A tryptophan in a loop, just past a β-strand and just before a helix, marks the binding site on this target, a bacterial VRR-NUC domain-containing protein. The binder is a helical miniprotein of 70 residues. All structures and effects on binding described here are computer predictions, not measurements.

Target sequence: MRESKIESYLVREVKKLKGLCLKWVSPGTRGVPDRIVIMPKGKTYYVEMKQPNGRVDPLQQYMHKQLTNRDHQVFTLWTKEQVNEFIKKVGD

Starting binder: SRALAEQMLAVLEGANPRQRESQAEIFRGELRRMRGDPEKVREITAVFEDYIRRNPDTPDEVRELLEVLQ

Folding the sequences together gives this model.
């Protein structure tokens, strides 16, 4: 699966904040978010990057719910503006 | 656009309260920047208003997003 320009932008902006934006590859488990964002002070966020007009499919919905049921934060982002807002939130 | 509004609603509908609040914050910021585009505002408003009419239990976050556009 090809990394989009918006996903690359997320990676760069996270690095500017001293975070790690790691591709999550989970053989045998489908629907996991694309990226694990690890920020200073023990803060972890999960990010699903969607192409324009992309939808969160049922398998992704299930996995996002598994994460949020365990008090983890999952964000779904389609646009560069949404990435900017995410960066503002996590860089606070 | 209509597709963007539908995507926002789908995410908020499926989220638990904490997740809905956090994700809606992202969407509010984006919508504020769109207020200068009347055609996008009209399209997004129509989608949100239709959703609210169809769903009596609409989450507060959806109504708050609509308020950003008004």
């Amino acid at each position: 699966m090809r990394e989009s320009k918006i996903e690359s932008y997320l990676v760069r902006e996270v690095k500017k904040l001293k975070g790690l934006c790691l591709k999550w590859v989970s053989p045998g488990t489908r629907g996991v978010p694309d990226r694990i964002v690890i920020m200073p002070k023990g803060k972890t966020y999960y990010v699903e990057m969607k192409q324009p007009n992309g939808r969160v499919d049922p398998l992704q919905q299930y996995m996002h719910k598994q994460l949020t049921n365990r008090d983890h934060q999952v964000f779904t982002l389609w646009t560069k503006e949404q990435v900017n807002e995410f960066i503002k939130k996590v860089g606070d | 656009s209509r597709a963007l509004a539908e995507q926002m609603l789908a995410v908020l509908e499926g989220a638990n309260p904490r997740q809905r609040e956090s994700q809606a914050e992202i969407f509010r910021g984006e919508l504020r920047r769109m207020r200068g585009d009347p055609e996008k505002v009209r399209e997004i408003t129509a989608v949100f208003e239709d959703y609210i009419r169809r769903n009596p239990d609409t989450p507060d976050e959806v109504r708050e997003l609509l308020e950003v556009l008004q």

The binder's first helix lies against that tryptophan, Trp78, while its second runs along the target's strand (Gln73 to Leu77) and helix (Glu81 to Lys89). Each round mutates the baseline, the best binder up to that point.

## Round 1: Q7R

Q7R, in the first helix, is computed to be unfavorable. Gln7 hydrogen-bonds to the target's Trp78 and Gly54 backbone. Arginine still rests on Trp78 but trades both bonds for one to the Pro52 backbone, apparently a poor exchange.

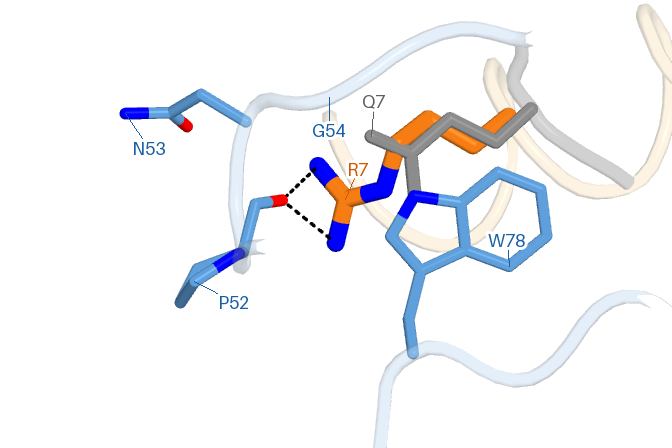
Q7R, with the old side chain in gray, the new one in orange, and target Pro52, Asn53, Gly54 and Trp78 in blue. In every panel, a dashed line is a polar contact in that particular model; some don't hold up in repeat predictions, and the text doesn't count them.

## Round 2: S22P

In the second helix, S22P is computed to be favorable and enters the baseline. Both serine and proline sit against target Phe75, whose ring may suit a less polar neighbor, though the benefit could be indirect. Binder Asn16 gains contacts with target Thr68 and Asn69, and binder Arg18 trades its earlier contacts for a salt bridge to target Asp71.

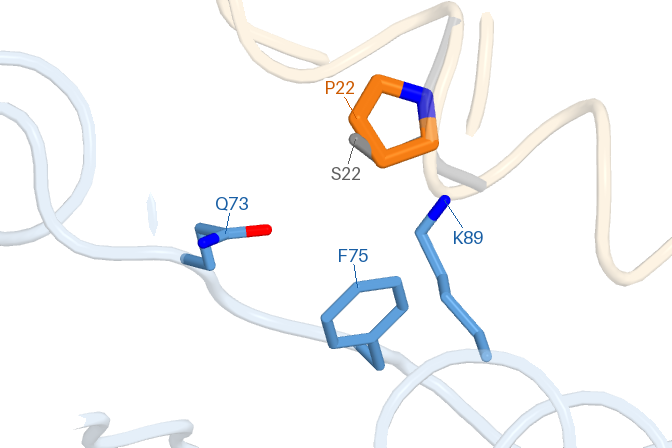
S22P beside target Gln73, Phe75 and Lys89.

## Round 3: E30V

The computed effect of E30V is unfavorable. Valine stays against target Glu81 and Gln82 and removes a negative charge near Glu81, but forfeits hydrogen bonds to Thr79 and Gln82. Binder Phe27 also leaves target Trp78, suggesting that the β-branched side chain disturbs how the second helix sits.

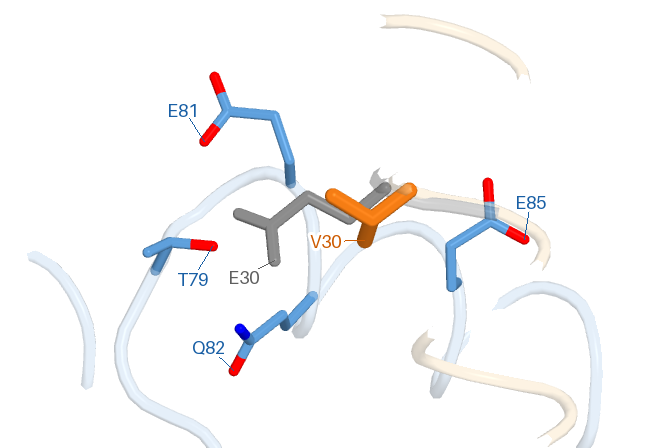
E30V with target Thr79, Glu81, Gln82 and Glu85.

## Round 4: E30A/R33S

E30A/R33S is computed to be favorable, and both mutations are carried forward. Alanine, like valine, meets target Glu81 and Gln82 without charge repulsion, but it is smaller and better suited to a helix. Ser33 gives up arginine's salt bridge to target Glu85 while removing a positive charge near Lys88. Neither mutation can be credited alone.

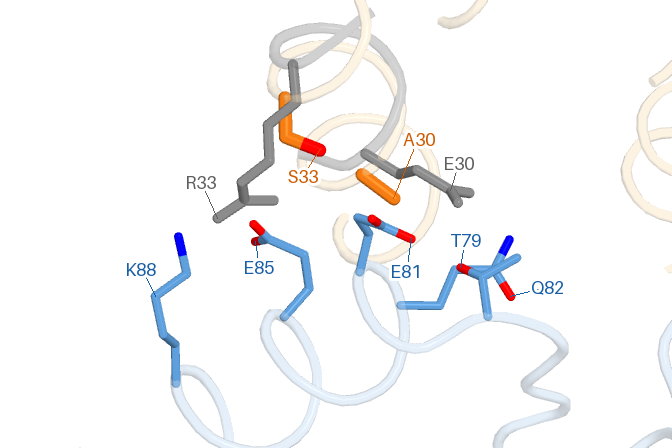
E30A/R33S facing target Glu81, Gln82, Glu85 and Lys88.

## Round 5: D60P

D60P is computed to be neutral and is not retained. This position lies in the binder's fourth helix, where neither side chain makes lasting contact with the target.

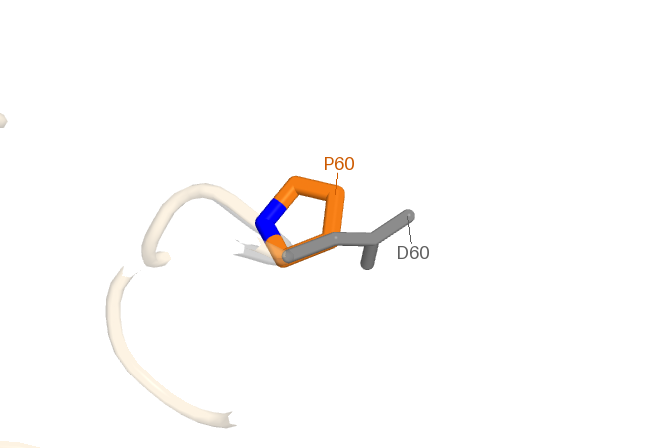
D60P, with no target residue near enough to draw.

## Round 6: Q23L

Q23L is computed to be strongly unfavorable. Gln23, in the second helix, hydrogen-bonds to the backbone of target Thr76, which a leucine side chain cannot do. The mutant cannot be placed reliably on the target, so that bond's loss is only a likely cause.

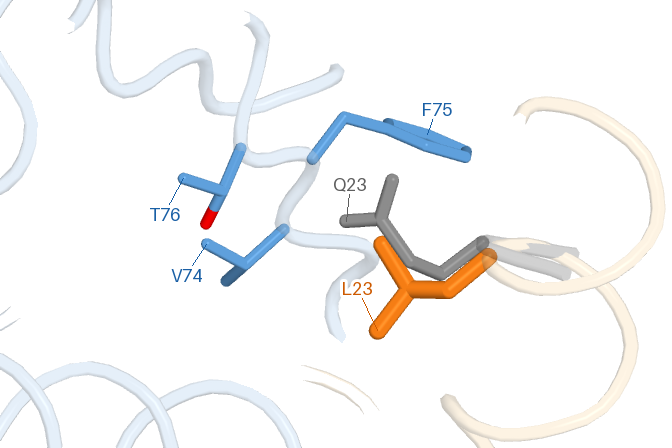
Q23L laid onto the earlier design's pose, near target Val74, Phe75 and Thr76.

## Round 7: I26E/F27Y

For I26E/F27Y, the computed outcome is strongly unfavorable, with no dependable model of the complex. In the baseline, Ile26 nestles among target Phe75, Leu77, Gln82, Glu85 and Phe86, and Phe27 lies against target Trp78 and Gln82. Burying a carboxylate in that largely nonpolar patch is plausibly costly, but this round does not separate the two mutations.

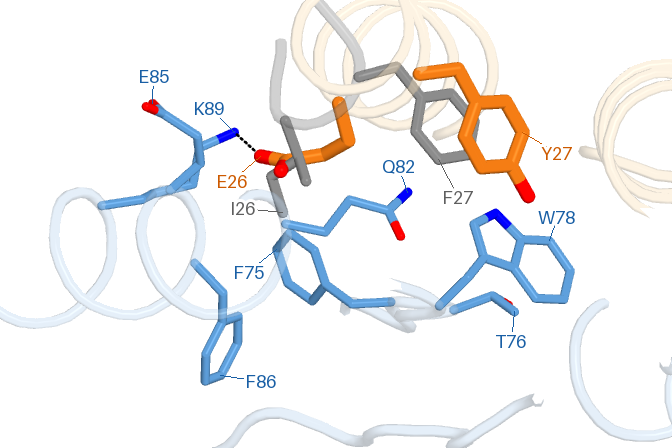
I26E/F27Y among target Phe75, Trp78, Gln82, Glu85 and Phe86.

## Round 8: N16S/Q23M

The pair N16S/Q23M is computed to be strongly unfavorable. Ser16, in a binder loop, loses asparagine's hydrogen bond to target Asn69 and only grazes Thr68. Met23 contacts target Phe75 and Thr76 but lacks the backbone hydrogen bond. That loss echoes Q23L, although either mutation may contribute.

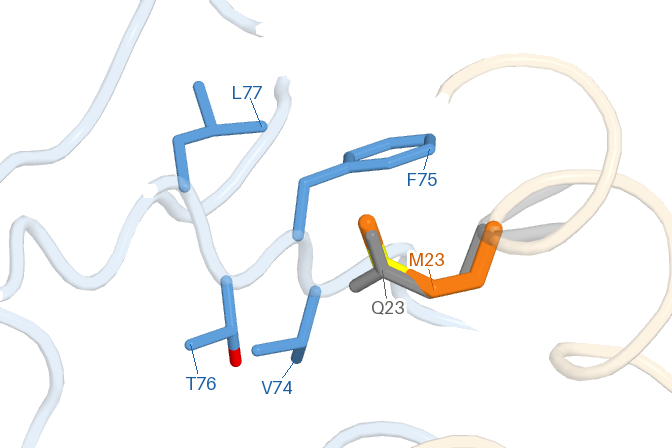
Q23M alongside target Val74, Phe75, Thr76 and Leu77.

## Round 9: Q7R/M8E

Q7R/M8E, in the first helix, is computed to be unfavorable. Arg7 bonds to the target backbone at Asn53, whereas glutamine now does so at Val56, and it brings a positive charge near target Arg55, which may repel it. Binder Glu8, like the methionine it replaces, scarcely reaches the target.

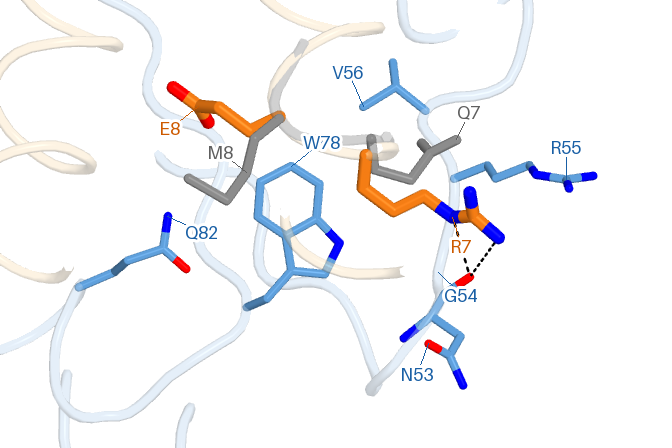
Q7R/M8E with target Asn53, Arg55, Val56, Trp78 and Gln82.

## Round 10: R18A

R18A is computed to make no appreciable difference, so Arg18 stays. Alanine removes the salt bridge to target Asp71, while binder Asn16 gains a hydrogen bond to target Thr68. The bridge may be worth little, or the new bond may offset it.

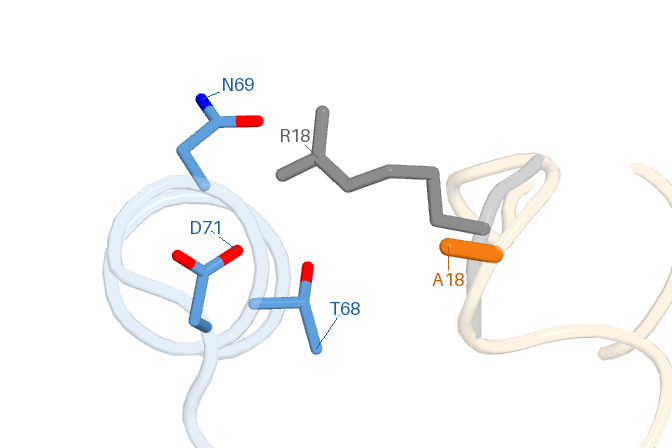
R18A near target Thr68, Asn69 and Asp71.

## Round 11: P22N

With P22N the computed effect is neutral, and proline remains. Asparagine keeps the contact with target Phe75, reaches Lys89 and hydrogen-bonds to Gln73, while the binder's links to target Asn69 and Asp71 disappear. A polar residue can thus match proline, so nonpolar character alone is unlikely to explain S22P.

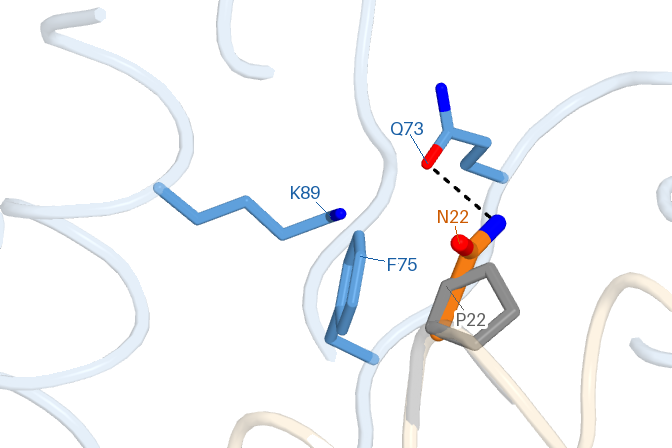
P22N beside target Gln73, Phe75 and Lys89.

## Round 12: Q7G

Q7G is computed to be favorable and joins the baseline. Glycine surrenders glutamine's packing against target Arg55 and Trp78 and its bond to the Val56 backbone. In return, binder Leu4 reaches target Thr79, and binder Ala10 meets target Val56. Removing the side chain may let the first helix settle closer, consistent with the poor showing of bulky arginine.

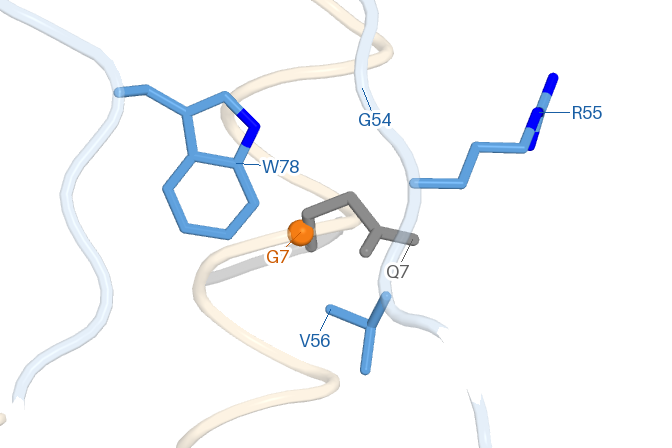
Q7G with target Gly54, Arg55, Val56 and Trp78.

## Round 13: F27Y

On its own, F27Y is computed to be neutral and is not adopted. Tyrosine preserves the ring's contacts with target Trp78 and Gln82 and adds a hydrogen bond to the Thr76 backbone, while binder Ile26 loses touch with target Leu77. This points to I26E as the main liability in round 7, although the baseline has since changed.

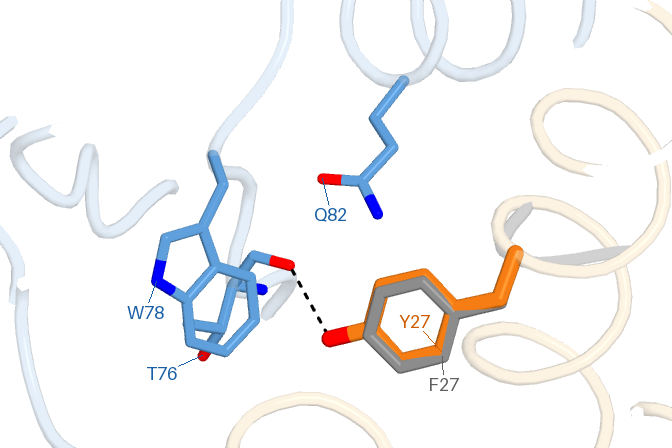
F27Y against target Thr76, Trp78 and Gln82.

## Round 14: Q19R/F27T

Q19R/F27T is computed to be strongly unfavorable. Arg19 keeps glutamine's contact with target Thr68 and pairs with Asp71, which loses its bridge to binder Arg18. Thr27 no longer reaches target Trp78 and only brushes Gln82. The missing aromatic ring is a plausible cause, but neither mutation is tested alone.

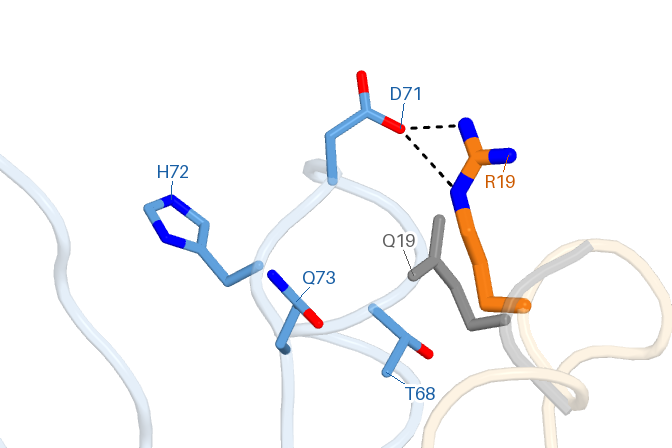
Q19R near target Thr68, Asp71, His72 and Gln73.

## Round 15: Q23W

The computed result of Q23W is strongly unfavorable. Tryptophan lies against target Val74 and Phe75, but glutamine's bond to the Thr76 backbone is gone. All three nonpolar replacements at this position fare badly, suggesting that packing cannot substitute for that bond.

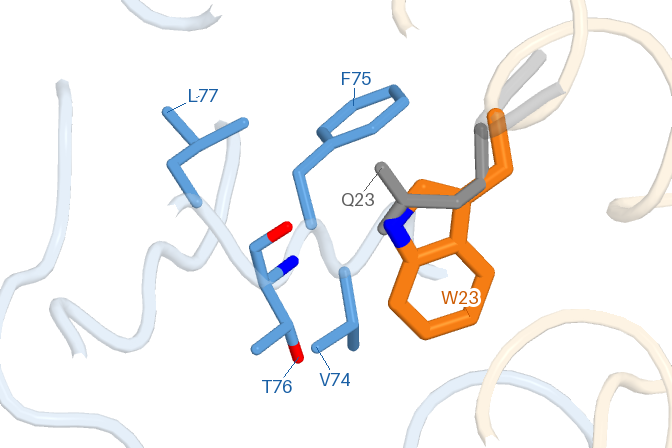
Q23W alongside target Val74, Phe75, Thr76 and Leu77.

## Round 16: A10T

A10T is computed to be neutral, leaving alanine in place. Both residues touch target Val56 and hydrogen-bond to Gln61 through the binder's backbone, a bond that needs no particular side chain.

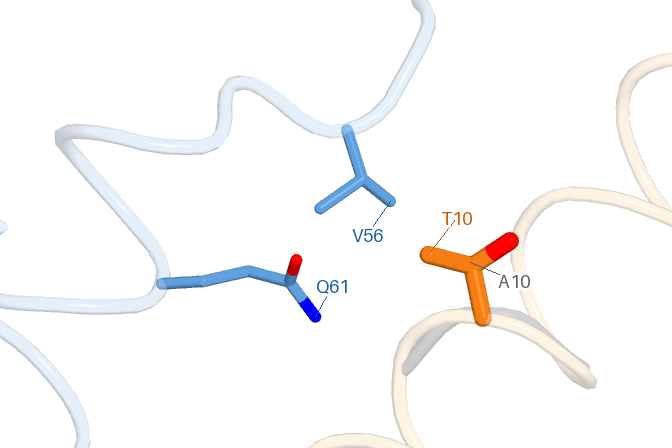
A10T with target Val56 and Gln61.

## Round 17: Q19L

Early in the second helix, Q19L is computed to be neutral and is not kept. Leucine maintains the contact with target Thr68 and adds one with Asp71, suggesting that glutamine's amide is dispensable here.

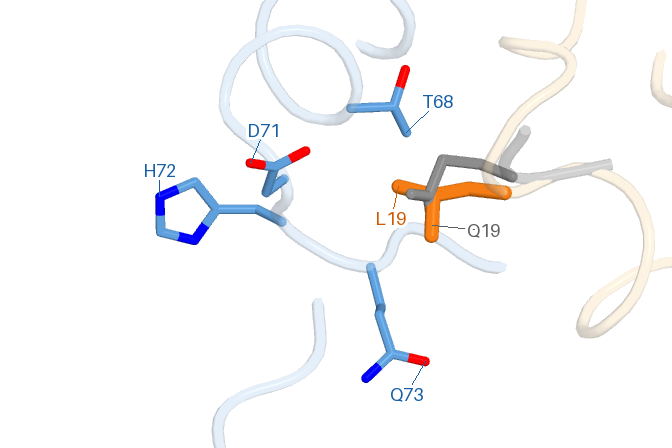
Q19L near target Thr68, Asp71, His72 and Gln73.

## The resulting design

The best design carries Q7G/S22P/E30A/R33S and is computed to be far more favorable than the starting binder.

Final sequence: SRALAEGMLAVLEGANPRQREPQAEIFRGALRSMRGDPEKVREITAVFEDYIRRNPDTPDEVRELLEVLQ

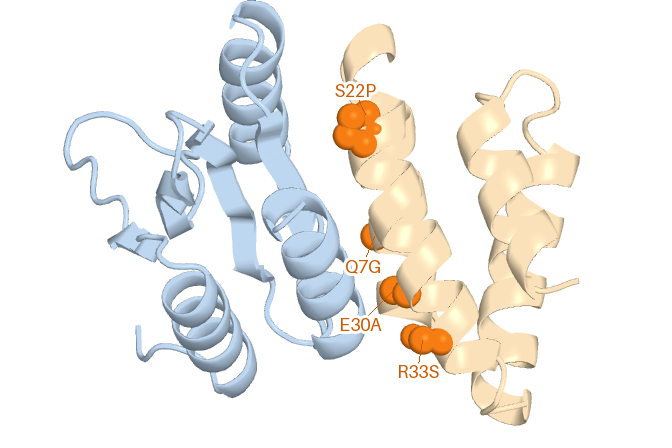
The final complex, with the target in pale blue, the binder in pale orange and the side chains that differ from the start as orange spheres.

## What the predictions favor

The predictions favor an interface centered on three positions in the binder's second helix. Position 23 calls for glutamine, bonded to the backbone of target Thr76. Position 26 suits a hydrophobic residue such as isoleucine, set among target Phe75, Leu77 and Phe86. Position 27 appears to need an aromatic ring, phenylalanine or tyrosine, against target Trp78 and Gln82.

Around this core, the models prefer compact residues: glycine at 7 beside target Trp78, proline or asparagine at 22 over target Phe75, and alanine at 30 together with serine at 33. Binder positions 10, 18, 19 and 60 tolerate the single mutations tried. The predictions argue against arginine at 7, valine at 30 and nonpolar replacements at 23, and probably also against a negative charge at 26 or a small side chain at 27.